Engineer: The target is the co-chaperonin GroES from Mycobacterium tuberculosis: AKVNIKPLEDKILVQANEAETTTASGLVIPDTAKEKPQEGTVVAVGPGRWDEDGEKRIPLDVAEGDTVIYSKYGGTEIKYNGEEYLILSARDVLAVVSK

The starting nanobody, numbered sequentially along its chain, is: QVQLAESGGGLVQPGGSLRLSCSASGGDARIVIMGWYRQAPGKQRELVASIFTKDGDRTNYADSVKGRFTISRDNVEKRVYLEMNNLKPEDTAVYYCNAKQPLRDYWGQGTQVTVSS

Analyst: Every structure and binding outcome here is computed, and none is measured.

Engineer: The first mutant pairs I33R with P102Y. In CDR1, I33 rests against target W50 and G54, while in CDR3, P102 hydrogen-bonds to the backbone of target R57. Would the pair strengthen the grip?

Analyst: No, the predicted grip is far weaker, with no reliable binding pose. Arginine may bring an unwelcome charge to a nonpolar contact, but either replacement could be responsible.

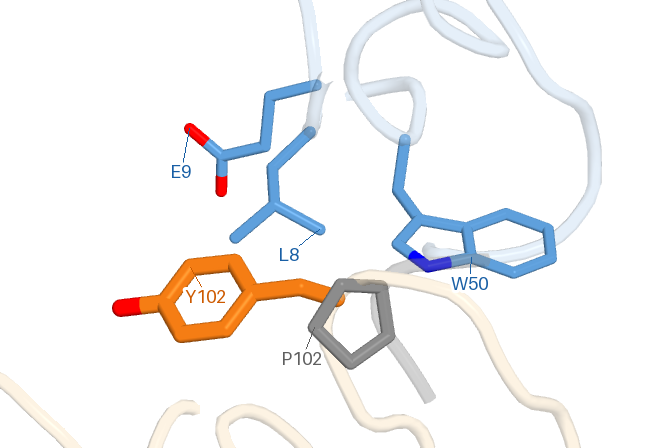
P102Y is shown near target L8, E9 and W50, with the old side chain gray, the new one orange and target residues blue. Here and below, any dashes link polar atoms that lie close in one sampled model; a bond that most other predictions lack is treated as absent in the text.

Engineer: In CDR3, Q101 makes a backbone hydrogen bond to target W50. Would Q101M mature affinity?

Analyst: No, predicted affinity erodes sharply, and the binder finds no convincing placement. Methionine could make the same backbone bond, so the contacts don't explain this. Perhaps glutamine helps shape the loop.

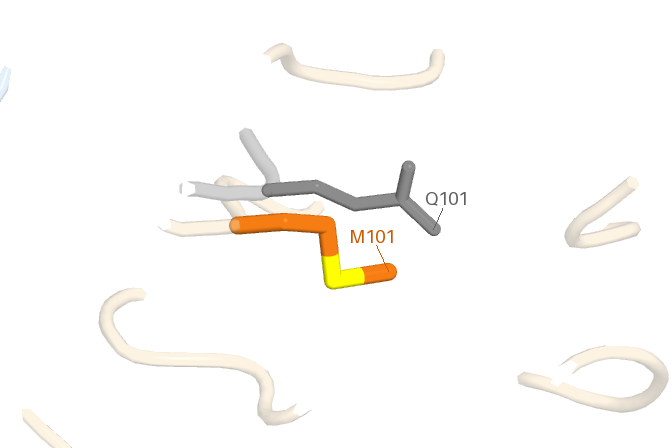
Q101M is shown with no target residue close enough to draw.

Engineer: Next come V32T, I33A and K100R. V32 grazes target W50, I33 meets W50 and G54, and K100 in CDR3 lies against both of those and E55. Is this bad news for binding?

Analyst: Yes, very bad news in the prediction, and the pose becomes uncertain. Alanine removes nonpolar surface and arginine has a broader tip than lysine, though their effects can't be separated.

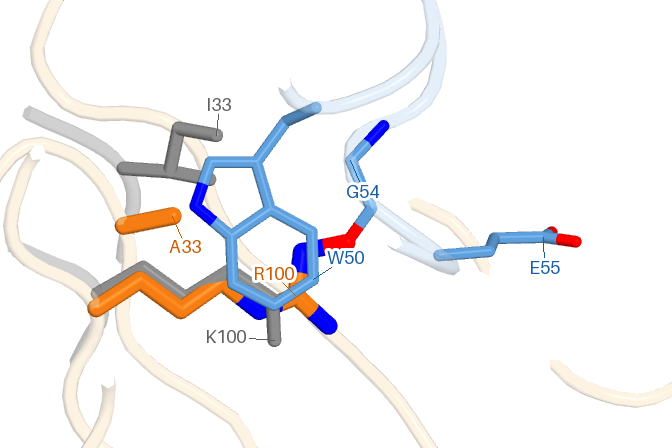
K100R and I33A are shown with target W50, G54 and E55.

Engineer: In CDR2, S50 hydrogen-bonds to the backbone of target D53. Would S50Y tighten the hold?

Analyst: No, the modelled hold is much weaker, with no dependable pose. Tyrosine keeps a hydroxyl but carries it on a large ring, which probably cannot fit so close to the target's backbone.

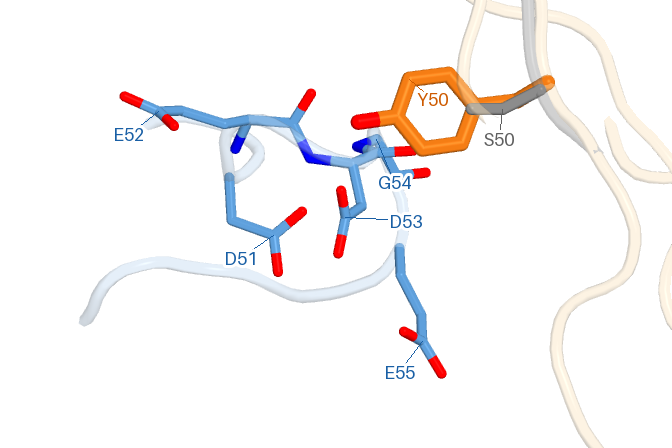
S50Y, laid onto the incumbent's pose, is shown with target residues D51 through E55.

Engineer: Would F52T, K100I and D105M together mature affinity? F52 in CDR2 covers target E52, D53 and G54, K100 meets W50, G54 and E55, and D105 in CDR3 leans on W50.

Analyst: No, computed affinity falls a long way, and no trustworthy complex emerges. All three contacts involve the same target loop, so the combined disturbance may be too much.

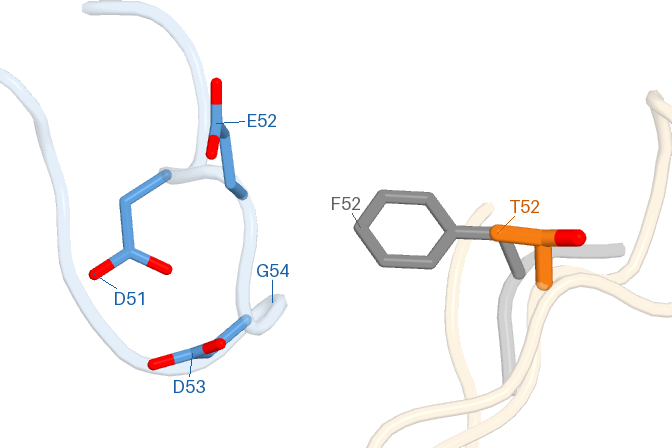
F52T, laid onto the incumbent's pose, is shown with target D51, E52, D53 and G54.

Engineer: Take K100S, L103M and R104F, all in CDR3. K100 touches target W50, G54 and E55. L103 sits against target L8 and P47 and makes a backbone hydrogen bond to R57, while R104 skims W50 and R57. Is that bad news?

Analyst: Yes, predicted binding is far worse and the placement is unresolved. Serine lacks lysine's reach and charge, a plausible cause that this mutant doesn't isolate.

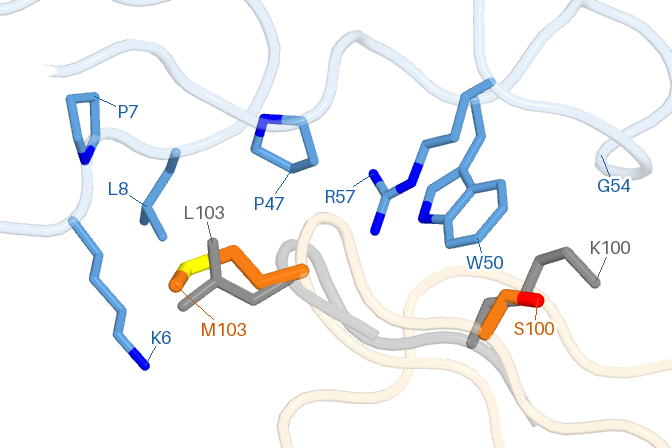
L103M and K100S, laid onto the incumbent's pose, are shown with target residues including L8, P47, W50 and G54.

Engineer: Would R104L alone strengthen the grip, given that the arginine only brushes target W50 and R57?

Analyst: No, predicted binding stays roughly where it was, and the incumbent stays. Leucine brushes the same residues, which suggests this position is peripheral and needs no positive charge.

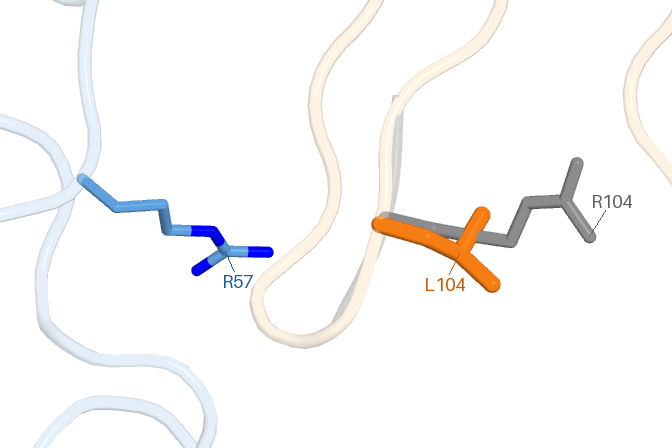
R104L is shown beside target R57.

Engineer: F52 lies over target E52, D53 and G54, and P102 has its backbone bond to R57. Would F52D with P102L mature affinity?

Analyst: No, affinity is expected to erode severely, and no firm pose remains. Aspartate would place a negative charge by two acidic target residues. Repulsion is plausible, although the leucine may contribute too.

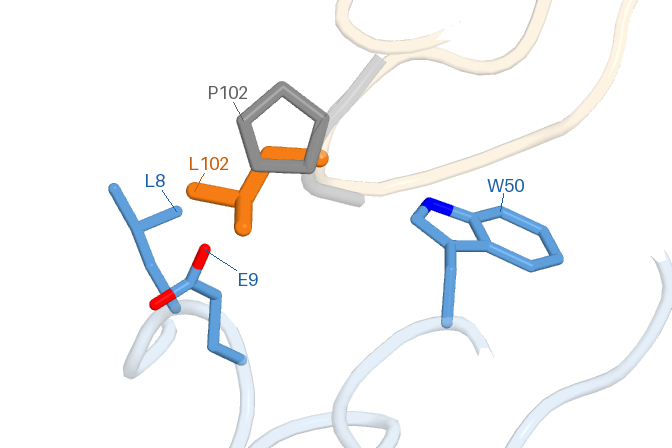
P102L, laid onto the incumbent's pose, is shown with target L8, E9 and W50.

Engineer: V32 lightly touches target W50, and I33 nestles against W50 and G54. Are V32W and I33Y bad news together?

Analyst: Yes, the prediction is much worse, without a credible pose. Rings can stack on tryptophan, but two large ones side by side may crowd this part of CDR1.

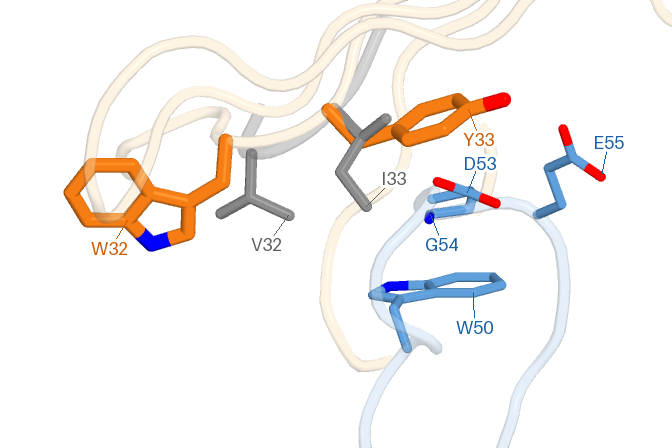
I33Y and V32W are shown with target W50, D53, G54 and E55.

Engineer: Would S50H, replacing the serine that bonds to the backbone of target D53, strengthen the grip?

Analyst: No, the computed grip weakens greatly and the docking is unreliable. Histidine can hydrogen-bond, as tyrosine can, so size and geometry look like their shared problem.

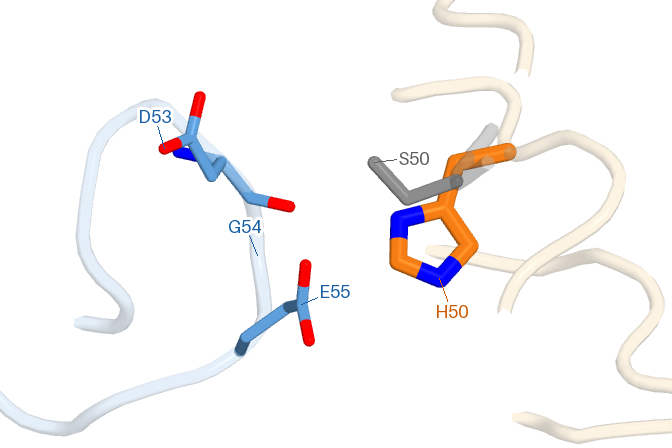
S50H is shown with target D53, G54 and E55.

Engineer: Would Q101S mature affinity, at the position with the backbone bond to target W50?

Analyst: No, predicted affinity erodes, though less than with methionine. Serine keeps the backbone bond, so the contacts again leave the loss unexplained. A polar side chain may be better tolerated here, with glutamine still preferred.

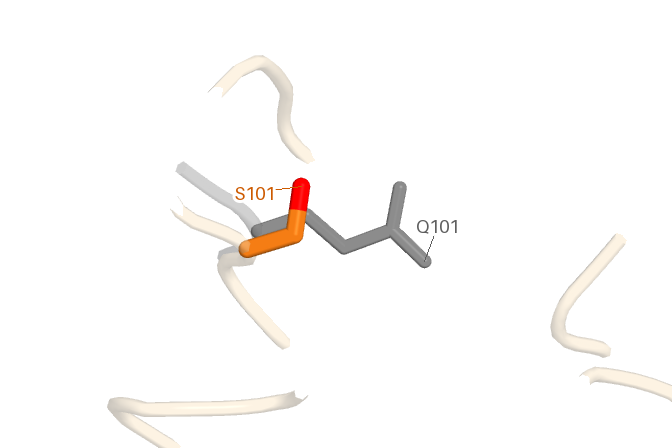
Q101S is shown with no target residue near enough to appear.

Engineer: L103 rests on target L8 and P47, with a backbone bond to R57. Is L103E bad news?

Analyst: Yes, modelled binding is worse and the pose is no longer secure. Although target K6 and R57 are nearby, leucine and proline form a nonpolar patch that probably suits a carboxylate poorly.

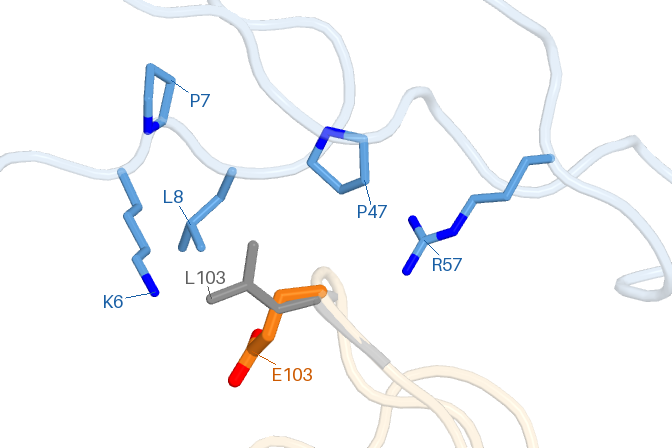
L103E is shown with target K6, P7, L8, P47 and R57.

Engineer: Would K100F with R104N strengthen the hold? K100 runs along target W50, G54 and E55, whereas R104 just grazes W50 and R57.

Analyst: No, the predicted hold is far weaker, with no settled pose. Since position 104 tolerated leucine, K100F is the likelier cause. Lysine's slender chain and positive tip may suit this aromatic and acidic site better than a ring.

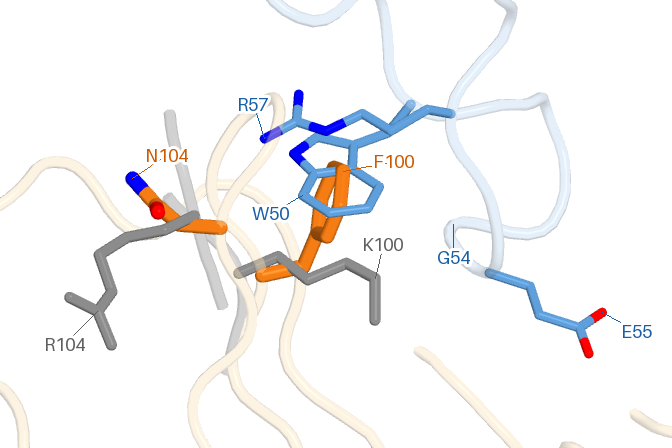
K100F and R104N, laid onto the incumbent's pose, are shown with target W50, G54, E55 and R57.

Engineer: Now consider I33L, S50R and R58K. I33 contacts target W50 and G54, while S50 and R58 in CDR2 bond to the backbones of target D53 and E52 respectively. Would these mature affinity?

Analyst: No, computed affinity drops steeply, and the complex is poorly defined. Another large residue at binder position 50 fits the crowding explanation, so this says little about the two conservative replacements.

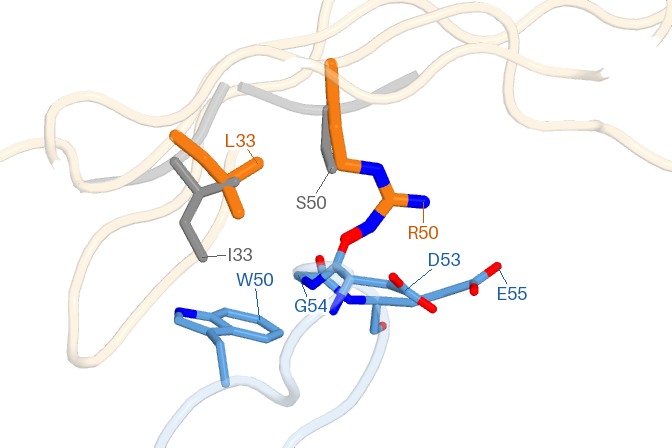
S50R and I33L are shown with target W50, D53, G54 and E55.

Engineer: Are T53V and L103F bad news? T53 in CDR2 has no steady target contact, and L103 sits on target L8 and P47 with its backbone bond to R57.

Analyst: No, they are predicted to be good news, and this mutant becomes the incumbent. F103 spreads across target K6, P7, L8 and P47, though the R57 bond goes. V53 still makes no lasting contact, so the ring's wider coverage is the likelier cause, without being isolated.

Elsewhere, binder L47 gains contact with target D53, and binder N60 hydrogen-bonds to it. Binder F52 loses target E52, K100 loses G54, and Q101 loses its bond to W50.

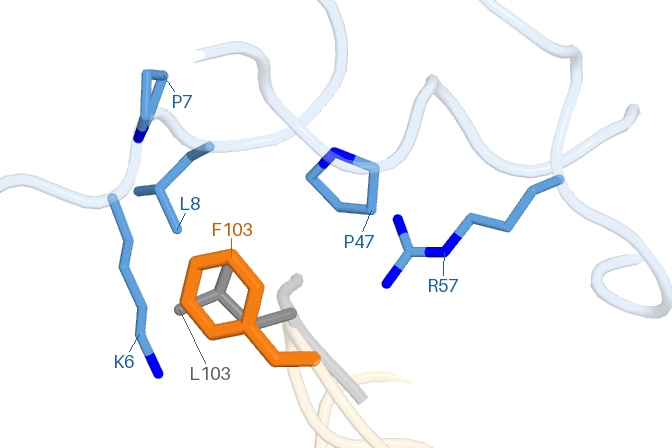
L103F is shown with target K6, P7, L8, P47 and R57.

Engineer: In this incumbent, P102 touches target L8 as well as making its backbone bond to R57. Would P102Y alone strengthen the grip?

Analyst: Yes, it strengthens predicted binding and is carried forward. Tyrosine keeps both contacts and reaches target E9. Binder K100 regains G54, Q101 regains its W50 bond, and F103 recovers the R57 bond while giving up P7. The ring probably adds surface and helps seat CDR3. This casts suspicion on I33R in the first mutant, although the background differed there.

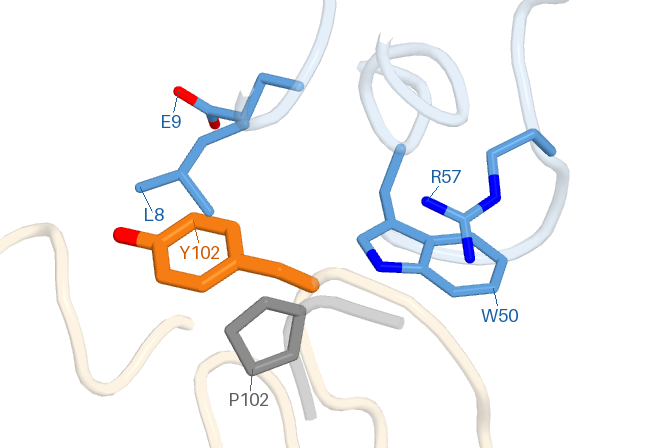
P102Y is shown with target L8, E9, W50 and R57.

Engineer: Would V32L, F52I and R104D mature affinity? V32 grazes target W50, F52 now rests on D53 and G54, and R104 skims W50 and R57.

Analyst: Yes, predicted affinity matures, and all three enter the incumbent. L32 and D104 keep the same faint contacts, I52 only brushes target E52, D53 and G54, and binder L47 loses D53. These contacts don't explain the gain. Aspartate might suit nearby target R57 better than arginine does, but no replacement can take sole credit.

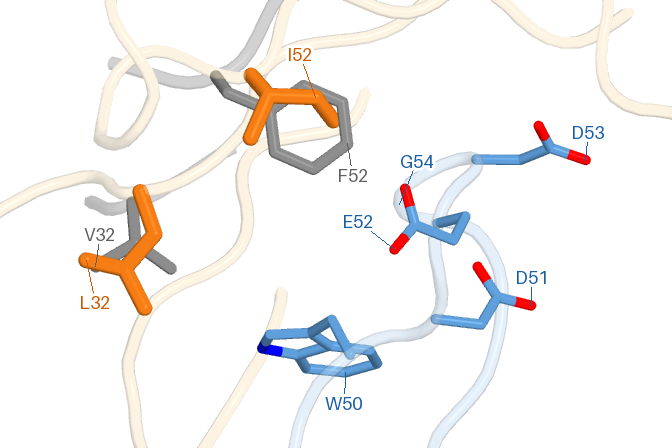
F52I and V32L are shown with target residues W50 through G54.

Engineer: Are Q101Y, F103E and D105Y bad news? Q101 has its backbone bond to target W50, F103 covers K6, L8 and P47 and bonds to R57, and D105 leans on W50.

Analyst: Yes, modelled binding is far worse, with no believable pose. Glutamate at 103 and other replacements of Q101 each lowered predicted binding on their own, so both are suspects. The effect of D105Y is unknown.

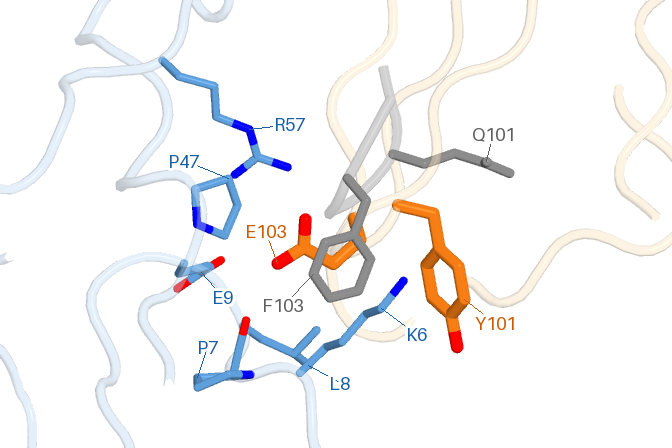
F103E and Q101Y are shown with target K6, P7, L8, E9, P47 and R57.

Engineer: Y102 lies against target L8 and E9 and keeps the backbone bond to R57. Would Y102L strengthen the grip?

Analyst: No, the predicted grip weakens. Leucine retains those contacts, but a salt bridge between binder K54 and target E9 disappears. Tyrosine may help hold E9 where that lysine can reach it.

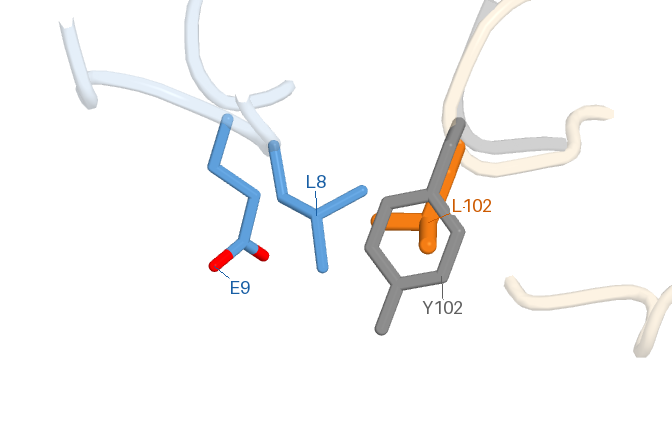
Y102L is shown with target L8 and E9.

Engineer: Which design comes out best overall?

Analyst: The incumbent carrying V32L, F52I, T53V, P102Y, L103F and R104D. It is predicted to bind far better than the start, with a confidently modelled interface. Its sequence is: QVQLAESGGGLVQPGGSLRLSCSASGGDARILIMGWYRQAPGKQRELVASIIVKDGDRTNYADSVKGRFTISRDNVEKRVYLEMNNLKPEDTAVYYCNAKQYFDDYWGQGTQVTVSS

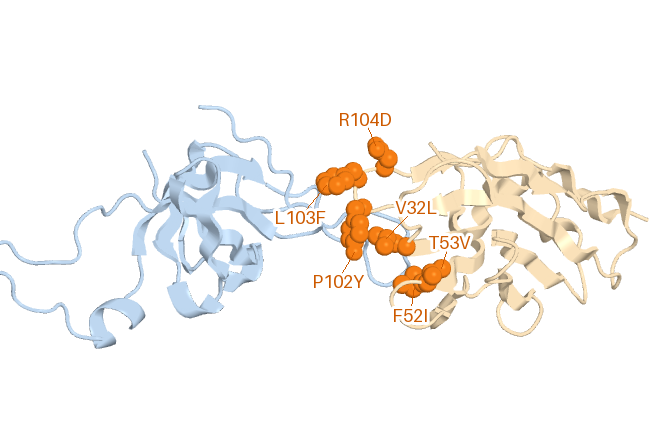
The final complex is shown with the target pale blue, the binder pale orange and side chains that differ from the start as orange spheres.

Engineer: What does this target want from a binder?

Analyst: The predictions favor covering two neighboring loop surfaces. At target K6, L8, E9 and P47, they favor aromatic side chains at binder positions 102 and 103, with backbone bonds to target R57 and a salt bridge from binder K54 to E9.

At the acidic target loop from W50 to E55, they favor a small serine at binder position 50 and glutamine at 101. The best design also keeps binder I33, K100 and D105 against W50, framework Y37 and L47 against E55, and R58 paired with E52. Every mutant replacing I33, K100 or D105 fared badly, but always with other replacements present.

Binder positions 32, 52, 53 and 104 allow some variation. The predictions argue against bulk at 50, a negative charge at 103 and trading Y102 for leucine, and more tentatively against an acid at 52 or large rings at both 32 and 33.